The target was an oxidoreductase molybdopterin-binding domain-containing protein: MKKILLGLSVLMITLTITVKTQAQSITISGEGITPLTITKGMFVDMKQVVVMAKAHDEKVHRYSGVTIADLLTKAGVMLGDSAKKHTVTSYIIVTAADNYKAIYTLAEIDPLFANRSIILADREDKKALPVQDGPFQIIVPGEKKHGRWIRQVTGIQVVQVK

The starting nanobody, numbered sequentially like the target, was: EVQLVESGGGLVQPGGSLTLSCAASGFTFGLFIFAWYRQAPGKKRELVAGVSDTGTTNYMDSVKGRFTISRDNAKNSVYLQMNSLRAEDTAVYYCAAFDVYNVDKEYWGQGTLVTVSS

Predicted complex (target, then binder):
Amino acid sequence: MKKILLGLSVLMITLTITVKTQAQSITISGEGITPLTITKGMFVDMKQVVVMAKAHDEKVHRYSGVTIADLLTKAGVMLGDSAKKHTVTSYIIVTAADNYKAIYTLAEIDPLFANRSIILADREDKKALPVQDGPFQIIVPGEKKHGRWIRQVTGIQVVQVK
Amino acid sequence: EVQLVESGGGLVQPGGSLTLSCAASGFTFGLFIFAWYRQAPGKKRELVAGVSDTGTTNYMDSVKGRFTISRDNAKNSVYLQMNSLRAEDTAVYYCAAFDVYNVDKEYWGQGTLVTVSS
């Protein structure tokens, strides 16, 4: 009888859905840079850009947010002409809230090397991202698959190949 | 004064082709994303194709492989080449421009009618 009552109590607790806990910030880290936490307030004050990309729903949407290049530069990562050797030997690891990860070379991020803008978006068609994707999502224009459109981003780590 | 002027619409048989043009003036062409939208009677306006400031293109699935968007920065013009036209492509087509660095700034043309019927 005690075990049945405890089972009912556990079931009642499990039916209490957790209050929303969304990452409102992103930590940028890596060897040789001071870790930087970008809050939502800091994000909205950064230069905003618009990109178009086809989402999983097979529709083309307008996404807005901040380029990954600008986020890295804000954290002290050197890009451009003076950093070409570092750029071609480096990559970033982007981590989601559920610990899913994807990798981008620094060369595909740096506008000196890449002709497309990979962005961290907080808006889709002028609205906040859907709850499953937001508050921050990576948008990779022109890719056929969405496996690198990291949802609910929490971290970006810069890594140099040794 | 900003203007987007579409041209090239008309009546065409199924399987035919049309080229839509959009001439832009009154703003810095290279700082904008351009898109073609269409709206059929009784339907919501939908994005057909887009081209970024760096030349990256995107298409809705039903037109991919049949339509090609392009931009000519020297002529301040955007084009939509439409091949293998179908009755479902019948709509008013709108050229739109979106400022990459000012997310609230967008411009729209008046539209050009495309009718696909036998």

All structures and effects on binding described here were predicted by a model, and none was measured in a laboratory.

The first candidate changed binder isoleucine 33 to leucine in CDR1 and phenylalanine 98 to aspartate in CDR3. The original contacts were unknown because the starting parent could not be placed reliably on the target. The pair was predicted to compromise binding. The candidate's placement was also uncertain, leaving the result unexplained.

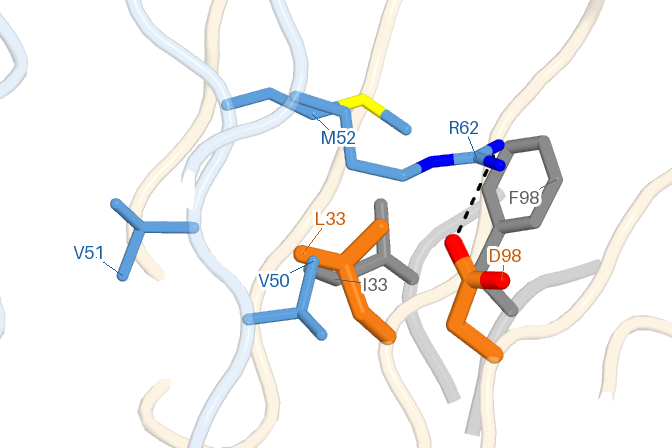
Isoleucine 33 to leucine and phenylalanine 98 to aspartate (old side chains gray, new orange), with target Val50, Met52 and Arg62 (blue). Throughout, dashed lines are the polar contacts of just the one model drawn; the text counts only contacts that most of the models share.

The second candidate changed isoleucine 33 to tryptophan and, in CDR3, valine 100 to asparagine and tyrosine 101 to isoleucine. The modelled binder held the target more loosely than the parent did, again without a dependable pose.

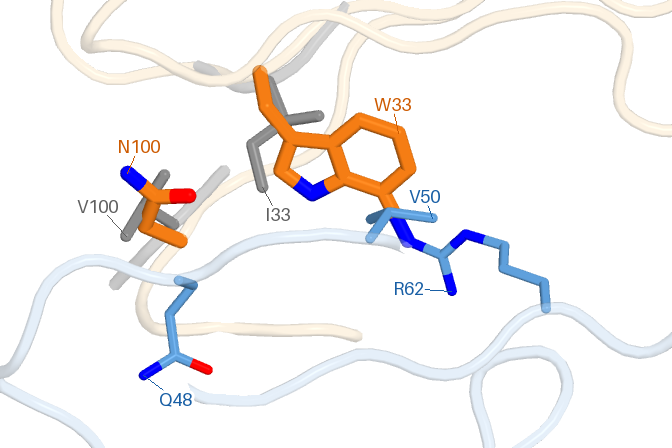
Isoleucine 33 to tryptophan and valine 100 to asparagine, parent overlaid on the new pose, with target Gln48, Val50 and Arg62.

Threonine 54 to histidine and threonine 56 to tyrosine in CDR2, with valine 100 to phenylalanine, added three aromatic rings to the binder. The computed interaction lost strength against the parent. What the rings touched remained unclear.

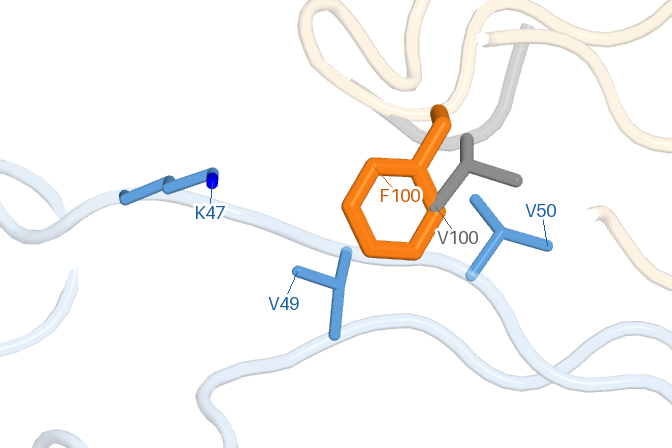
Valine 100 to phenylalanine, with target Lys47, Val49 and Val50.

The next candidate combined tyrosine 59 to tryptophan in CDR2 with valine 100 to proline and glutamate 106 to serine in CDR3. Per the model, these mutations probably lowered affinity. They removed a backbone NH and a negative charge, but no reliable structure implicated either.

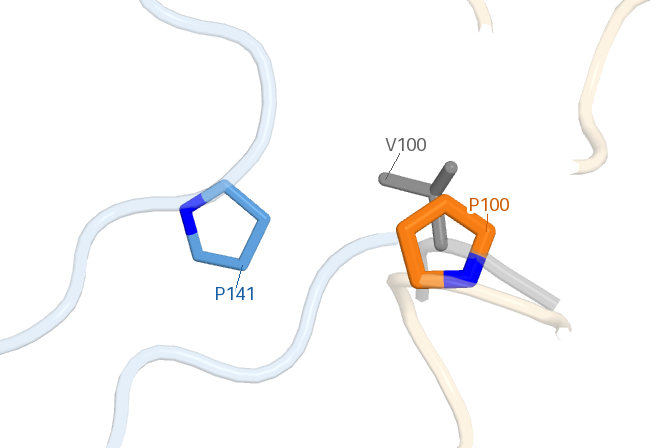
Valine 100 to proline, parent overlaid on the new pose, with target Pro141.

Asparagine 58 to phenylalanine in CDR2 accompanied tyrosine 101 to tryptophan and valine 103 to glutamine in CDR3. The prediction placed this candidate about level with the parent. Its pose was unresolved, and the parent was retained.

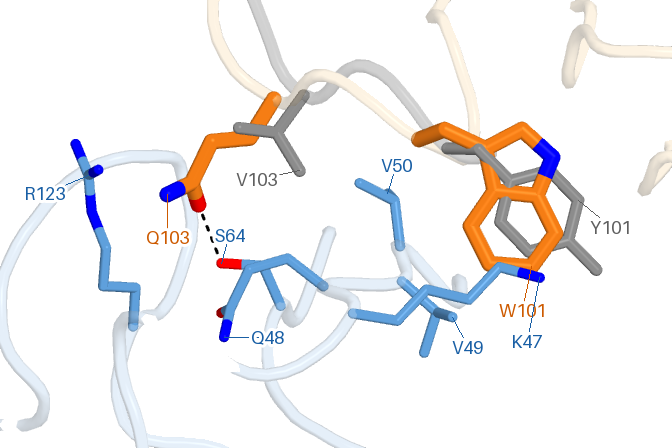
Valine 103 to glutamine and tyrosine 101 to tryptophan, with target Lys47, Gln48, Val49 and Val50.

Binder phenylalanine 98 to histidine, tested alone, was expected to impair binding. The position may have preferred a larger, less polar ring, although no contacts could be assigned.

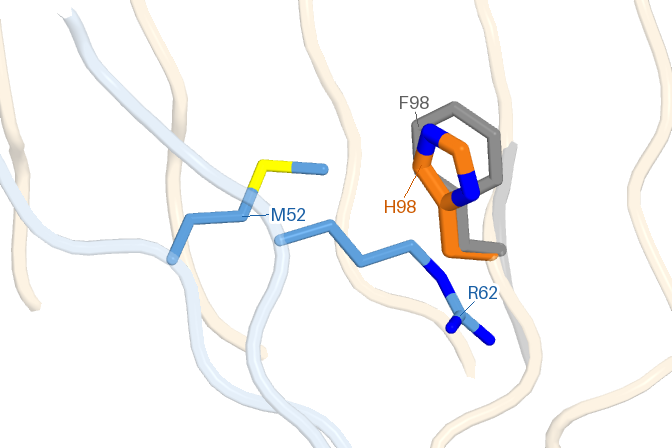
Phenylalanine 98 to histidine, with target Met52 and Arg62.

After tyrosine 101 to methionine, the binder was predicted to grip the target less tightly than the parent did. A flexible chain was perhaps a poor substitute for the ring, but the geometry was too uncertain to tell.

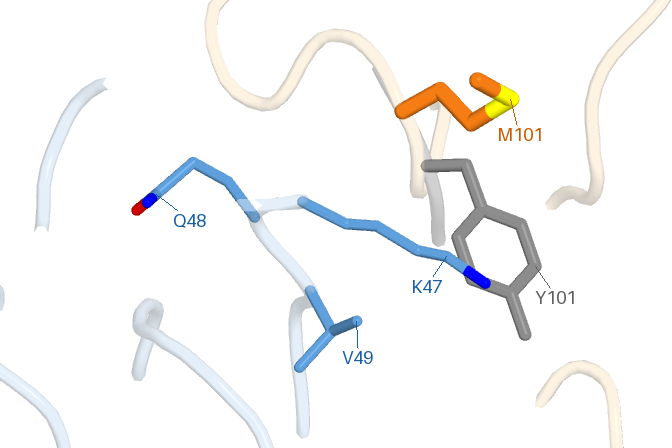
Tyrosine 101 to methionine, with target Lys47, Gln48 and Val49.

Another candidate altered CDR3 with phenylalanine 98 to methionine, tyrosine 101 to arginine and glutamate 106 to aspartate. Its modelled interaction was weaker than the parent's. It had no trustworthy pose, and the effects of losing two rings and shortening an acid were inseparable.

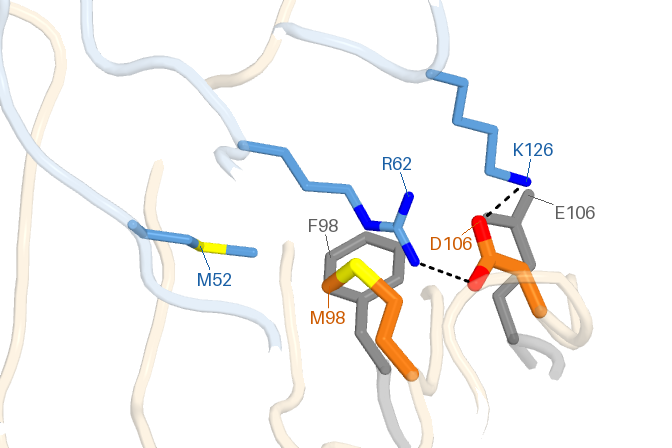
Glutamate 106 to aspartate and phenylalanine 98 to methionine, with target Met52, Arg62 and Lys126.

Leucine 31 to asparagine and isoleucine 33 to asparagine in CDR1, with phenylalanine 98 to tyrosine, made the binder more polar. According to the model, affinity probably fell. Lost hydrophobic surface was a possible cause, though the interface remained undefined.

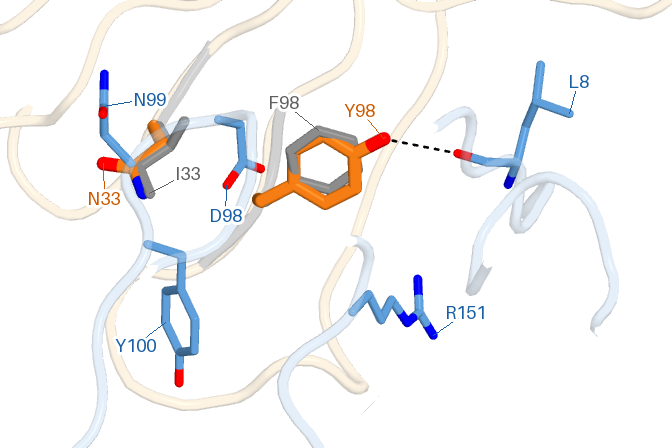
Isoleucine 33 to asparagine and phenylalanine 98 to tyrosine, parent overlaid on the new pose, with target Asp98, Tyr100 and Arg151.

Tyrosine 101 to glycine and glutamate 106 to tyrosine moved a ring along CDR3 and removed a charge. Predicted binding ranked below the parent's, with no credible contacts to explain why.

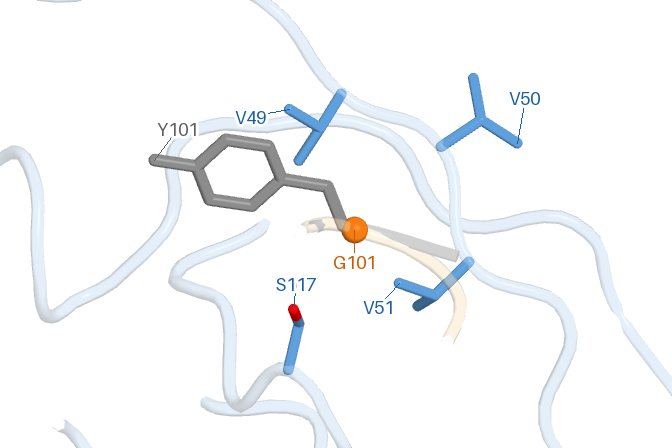
Tyrosine 101 to glycine, parent overlaid on the new pose, with target Val49, Val50 and Ser117.

Valine 103 to proline was made in CDR3 of the same starting parent, where the valine's partners were unknown. It was predicted to improve binding greatly and was carried forward. The binder now had a defined pose, with Pro103 resting against target Gln48 in a loop and Val50 and Ser64 in strands. Because proline restricts the backbone, it probably held CDR3 in a shape that fitted this surface.

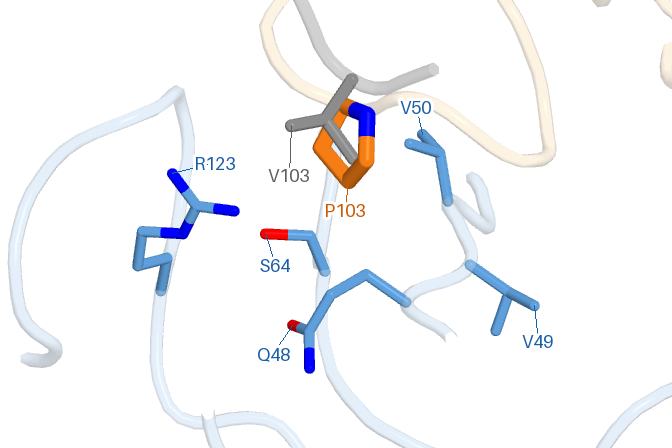
Valine 103 to proline, with target Gln48, Val50 and Ser64.

The following candidate changed binder tyrosine 101 to phenylalanine and proline 103 to valine. The tyrosine had lain against target Lys47 and Val49, and the proline against Gln48, Val50 and Ser64. The modelled binder held on far more loosely than the parent did and lost its defined pose. Removing the proline was the likeliest cause, while the role of the tyrosine hydroxyl was not isolated.

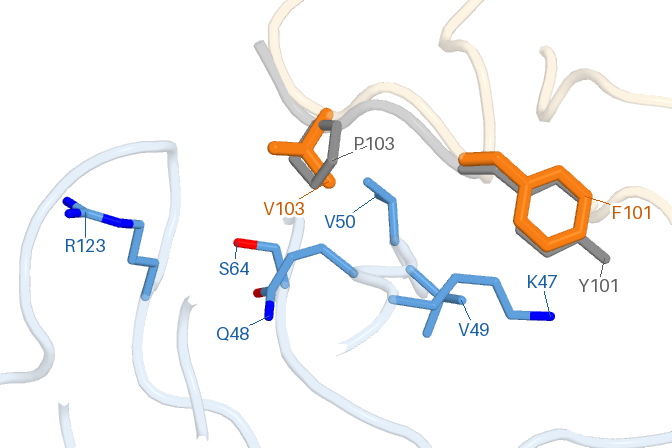
Proline 103 to valine and tyrosine 101 to phenylalanine, with target Lys47, Gln48, Val49, Val50 and Ser64.

Glycine 50 to tyrosine and asparagine 58 to glutamine in CDR2 were combined with aspartate 104 to threonine in CDR3. The glycine had grazed target Met52, the asparagine had packed against target Val60, and the aspartate had formed a salt bridge with target Arg123. The predicted interaction gained strength, and this candidate became the parent.

Binder Tyr50 hydrogen-bonded to the backbone of target Met52 and lay against Met52 and Val60. Gln58 only brushed target Ala53, Lys54 and Val60, while Thr104 gave up the salt bridge for marginal contact with target Lys126. The tyrosine's fit on these hydrophobic strand residues plausibly outweighed the losses, though this comparison alone could not establish that.

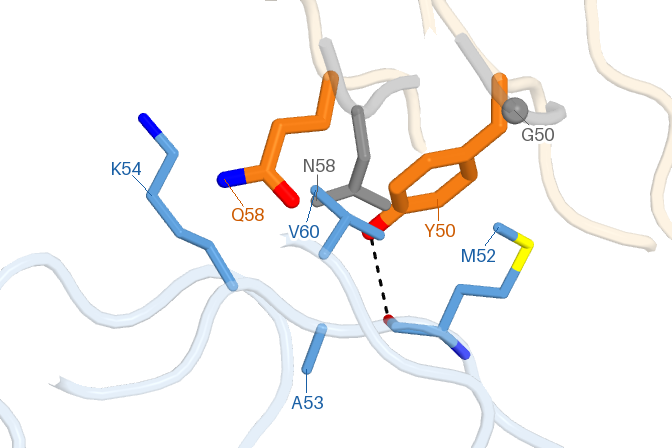
Asparagine 58 to glutamine and glycine 50 to tyrosine, with target Met52, Ala53, Lys54 and Val60.

Valine 100 to lysine replaced a binder residue whose backbone hydrogen-bonded to that of target Val50. Per the model, affinity was probably little changed, and the mutation was not kept. Lys100 preserved the bond and added packing against target Val49, while binder Tyr59 gained a backbone hydrogen bond to target Lys54. The main-chain bond at position 100 apparently did not require valine, and the added contacts brought no evident benefit.

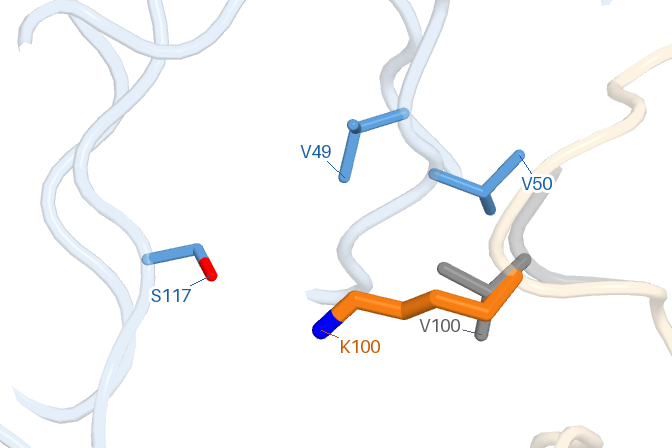
Valine 100 to lysine, with target Val49, Val50 and Ser117.

A further candidate changed binder isoleucine 33 to methionine, valine 100 to alanine and threonine 104 to glutamine. On the target, the isoleucine had contacted Val50 and Met52, the valine had bonded to the Val50 backbone, and the threonine had skimmed Lys126. Computed binding placed it far below the parent. Met33 and Ala100 kept their predecessors' contacts, and Gln104 had no stable partner. These small differences did not explain so large a drop.

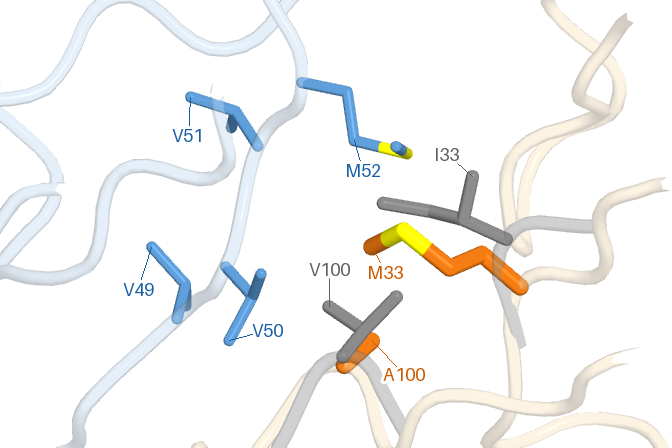
Isoleucine 33 to methionine and valine 100 to alanine, with target Val49, Val50 and Met52.

Binder tyrosine 50 to valine was paired with glutamate 106 to arginine. The tyrosine had engaged target Met52 and Val60, and the glutamate had formed salt bridges with target Arg62 and Lys126. The pair was expected to compromise binding severely, and the binder could no longer be placed reliably. Valine lacked the tyrosine's reach and hydroxyl, and arginine would have faced like charges, so either could have been responsible.

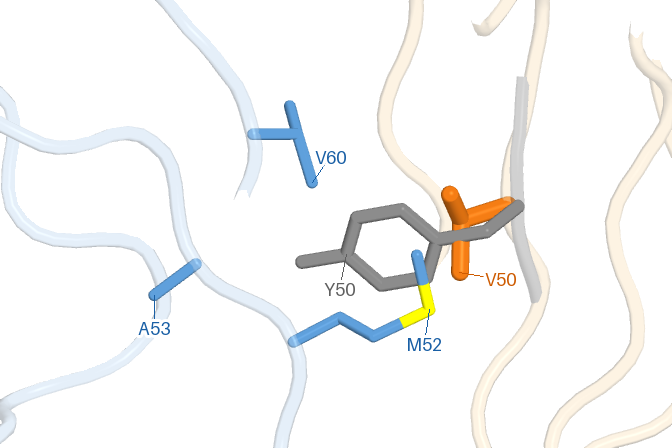
Tyrosine 50 to valine, overlaid on the parent's pose, with target Met52, Ala53 and Val60.

Isoleucine 33 to methionine was then tested alone, at the CDR1 position touching target Val50 and Met52. The binder's predicted hold was far looser than the parent's, and its pose became uncertain. Compact, branched isoleucine probably fitted this patch better than flexible methionine. This mutation could therefore have accounted for the earlier triple mutant's large drop.

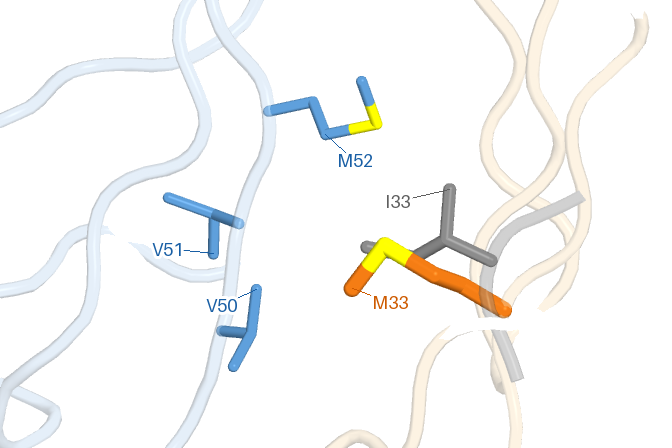
Isoleucine 33 to methionine, with target Val50, Val51 and Met52.

Glutamine 58 to asparagine and threonine 104 to aspartate restored two starting binder residues. The glutamine had lightly touched target Ala53, Lys54 and Val60, and the threonine target Lys126. The modelled interaction gained strength over the parent, and both mutations were kept.

Asn58 just reached target Val60, and Asp104 regained the salt bridge with target Arg123. Elsewhere, binder Leu47 lost contact with target Met52, and binder Asp61 lost both a salt bridge with target Lys54 and a close approach to the like-charged target Glu58. The restored bridge was a plausible cause of the gain, but the two mutations were not separated.

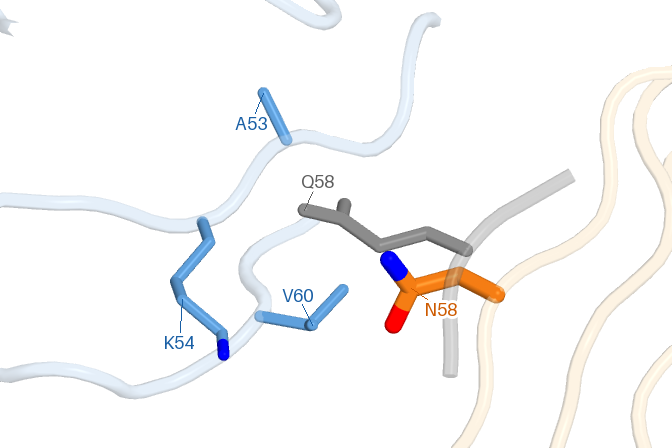
Glutamine 58 to asparagine, with target Ala53, Lys54 and Val60.

This candidate ranked best overall, with a confidently modelled interface and predicted binding far above the start. It differed from the start only by glycine 50 to tyrosine and valine 103 to proline, so its advantage over the proline-only candidate belonged to Tyr50.

Its sequence was: EVQLVESGGGLVQPGGSLTLSCAASGFTFGLFIFAWYRQAPGKKRELVAYVSDTGTTNYMDSVKGRFTISRDNAKNSVYLQMNSLRAEDTAVYYCAAFDVYNPDKEYWGQGTLVTVSS

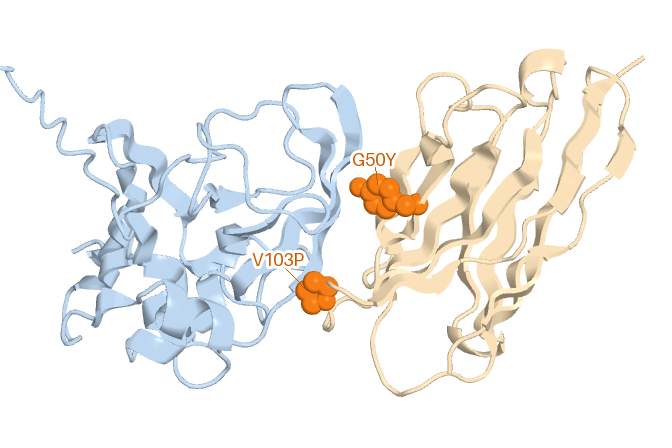
The final complex, with the target pale blue, the binder pale orange, and binder Tyr50 and Pro103 as orange spheres.

Overall, the predictions favored a binder that covered the target's hydrophobic strand residues and paired acids with the nearby positive charges. The best-supported binder choices were a rigid proline at 103 against target Gln48, Val50 and Ser64, a hydrogen-bonding tyrosine at 50 over target Met52 and Val60, and a branched isoleucine at 33 against target Val50 and Met52. Phe98, on target Met52 and Arg62, was preferred to histidine, and Tyr101, on target Lys47 and Val49, to methionine. Position 100 contributed through its backbone and accepted valine or lysine.

Acidic binder residues appeared favorable at 104, facing target Arg123, and at 106, facing target Arg62 and Lys126, although neither position was mutated alone. The predictions argued against methionine at 33, valine at 103 and glycine at 50 and, less directly, against removing or reversing either negative charge.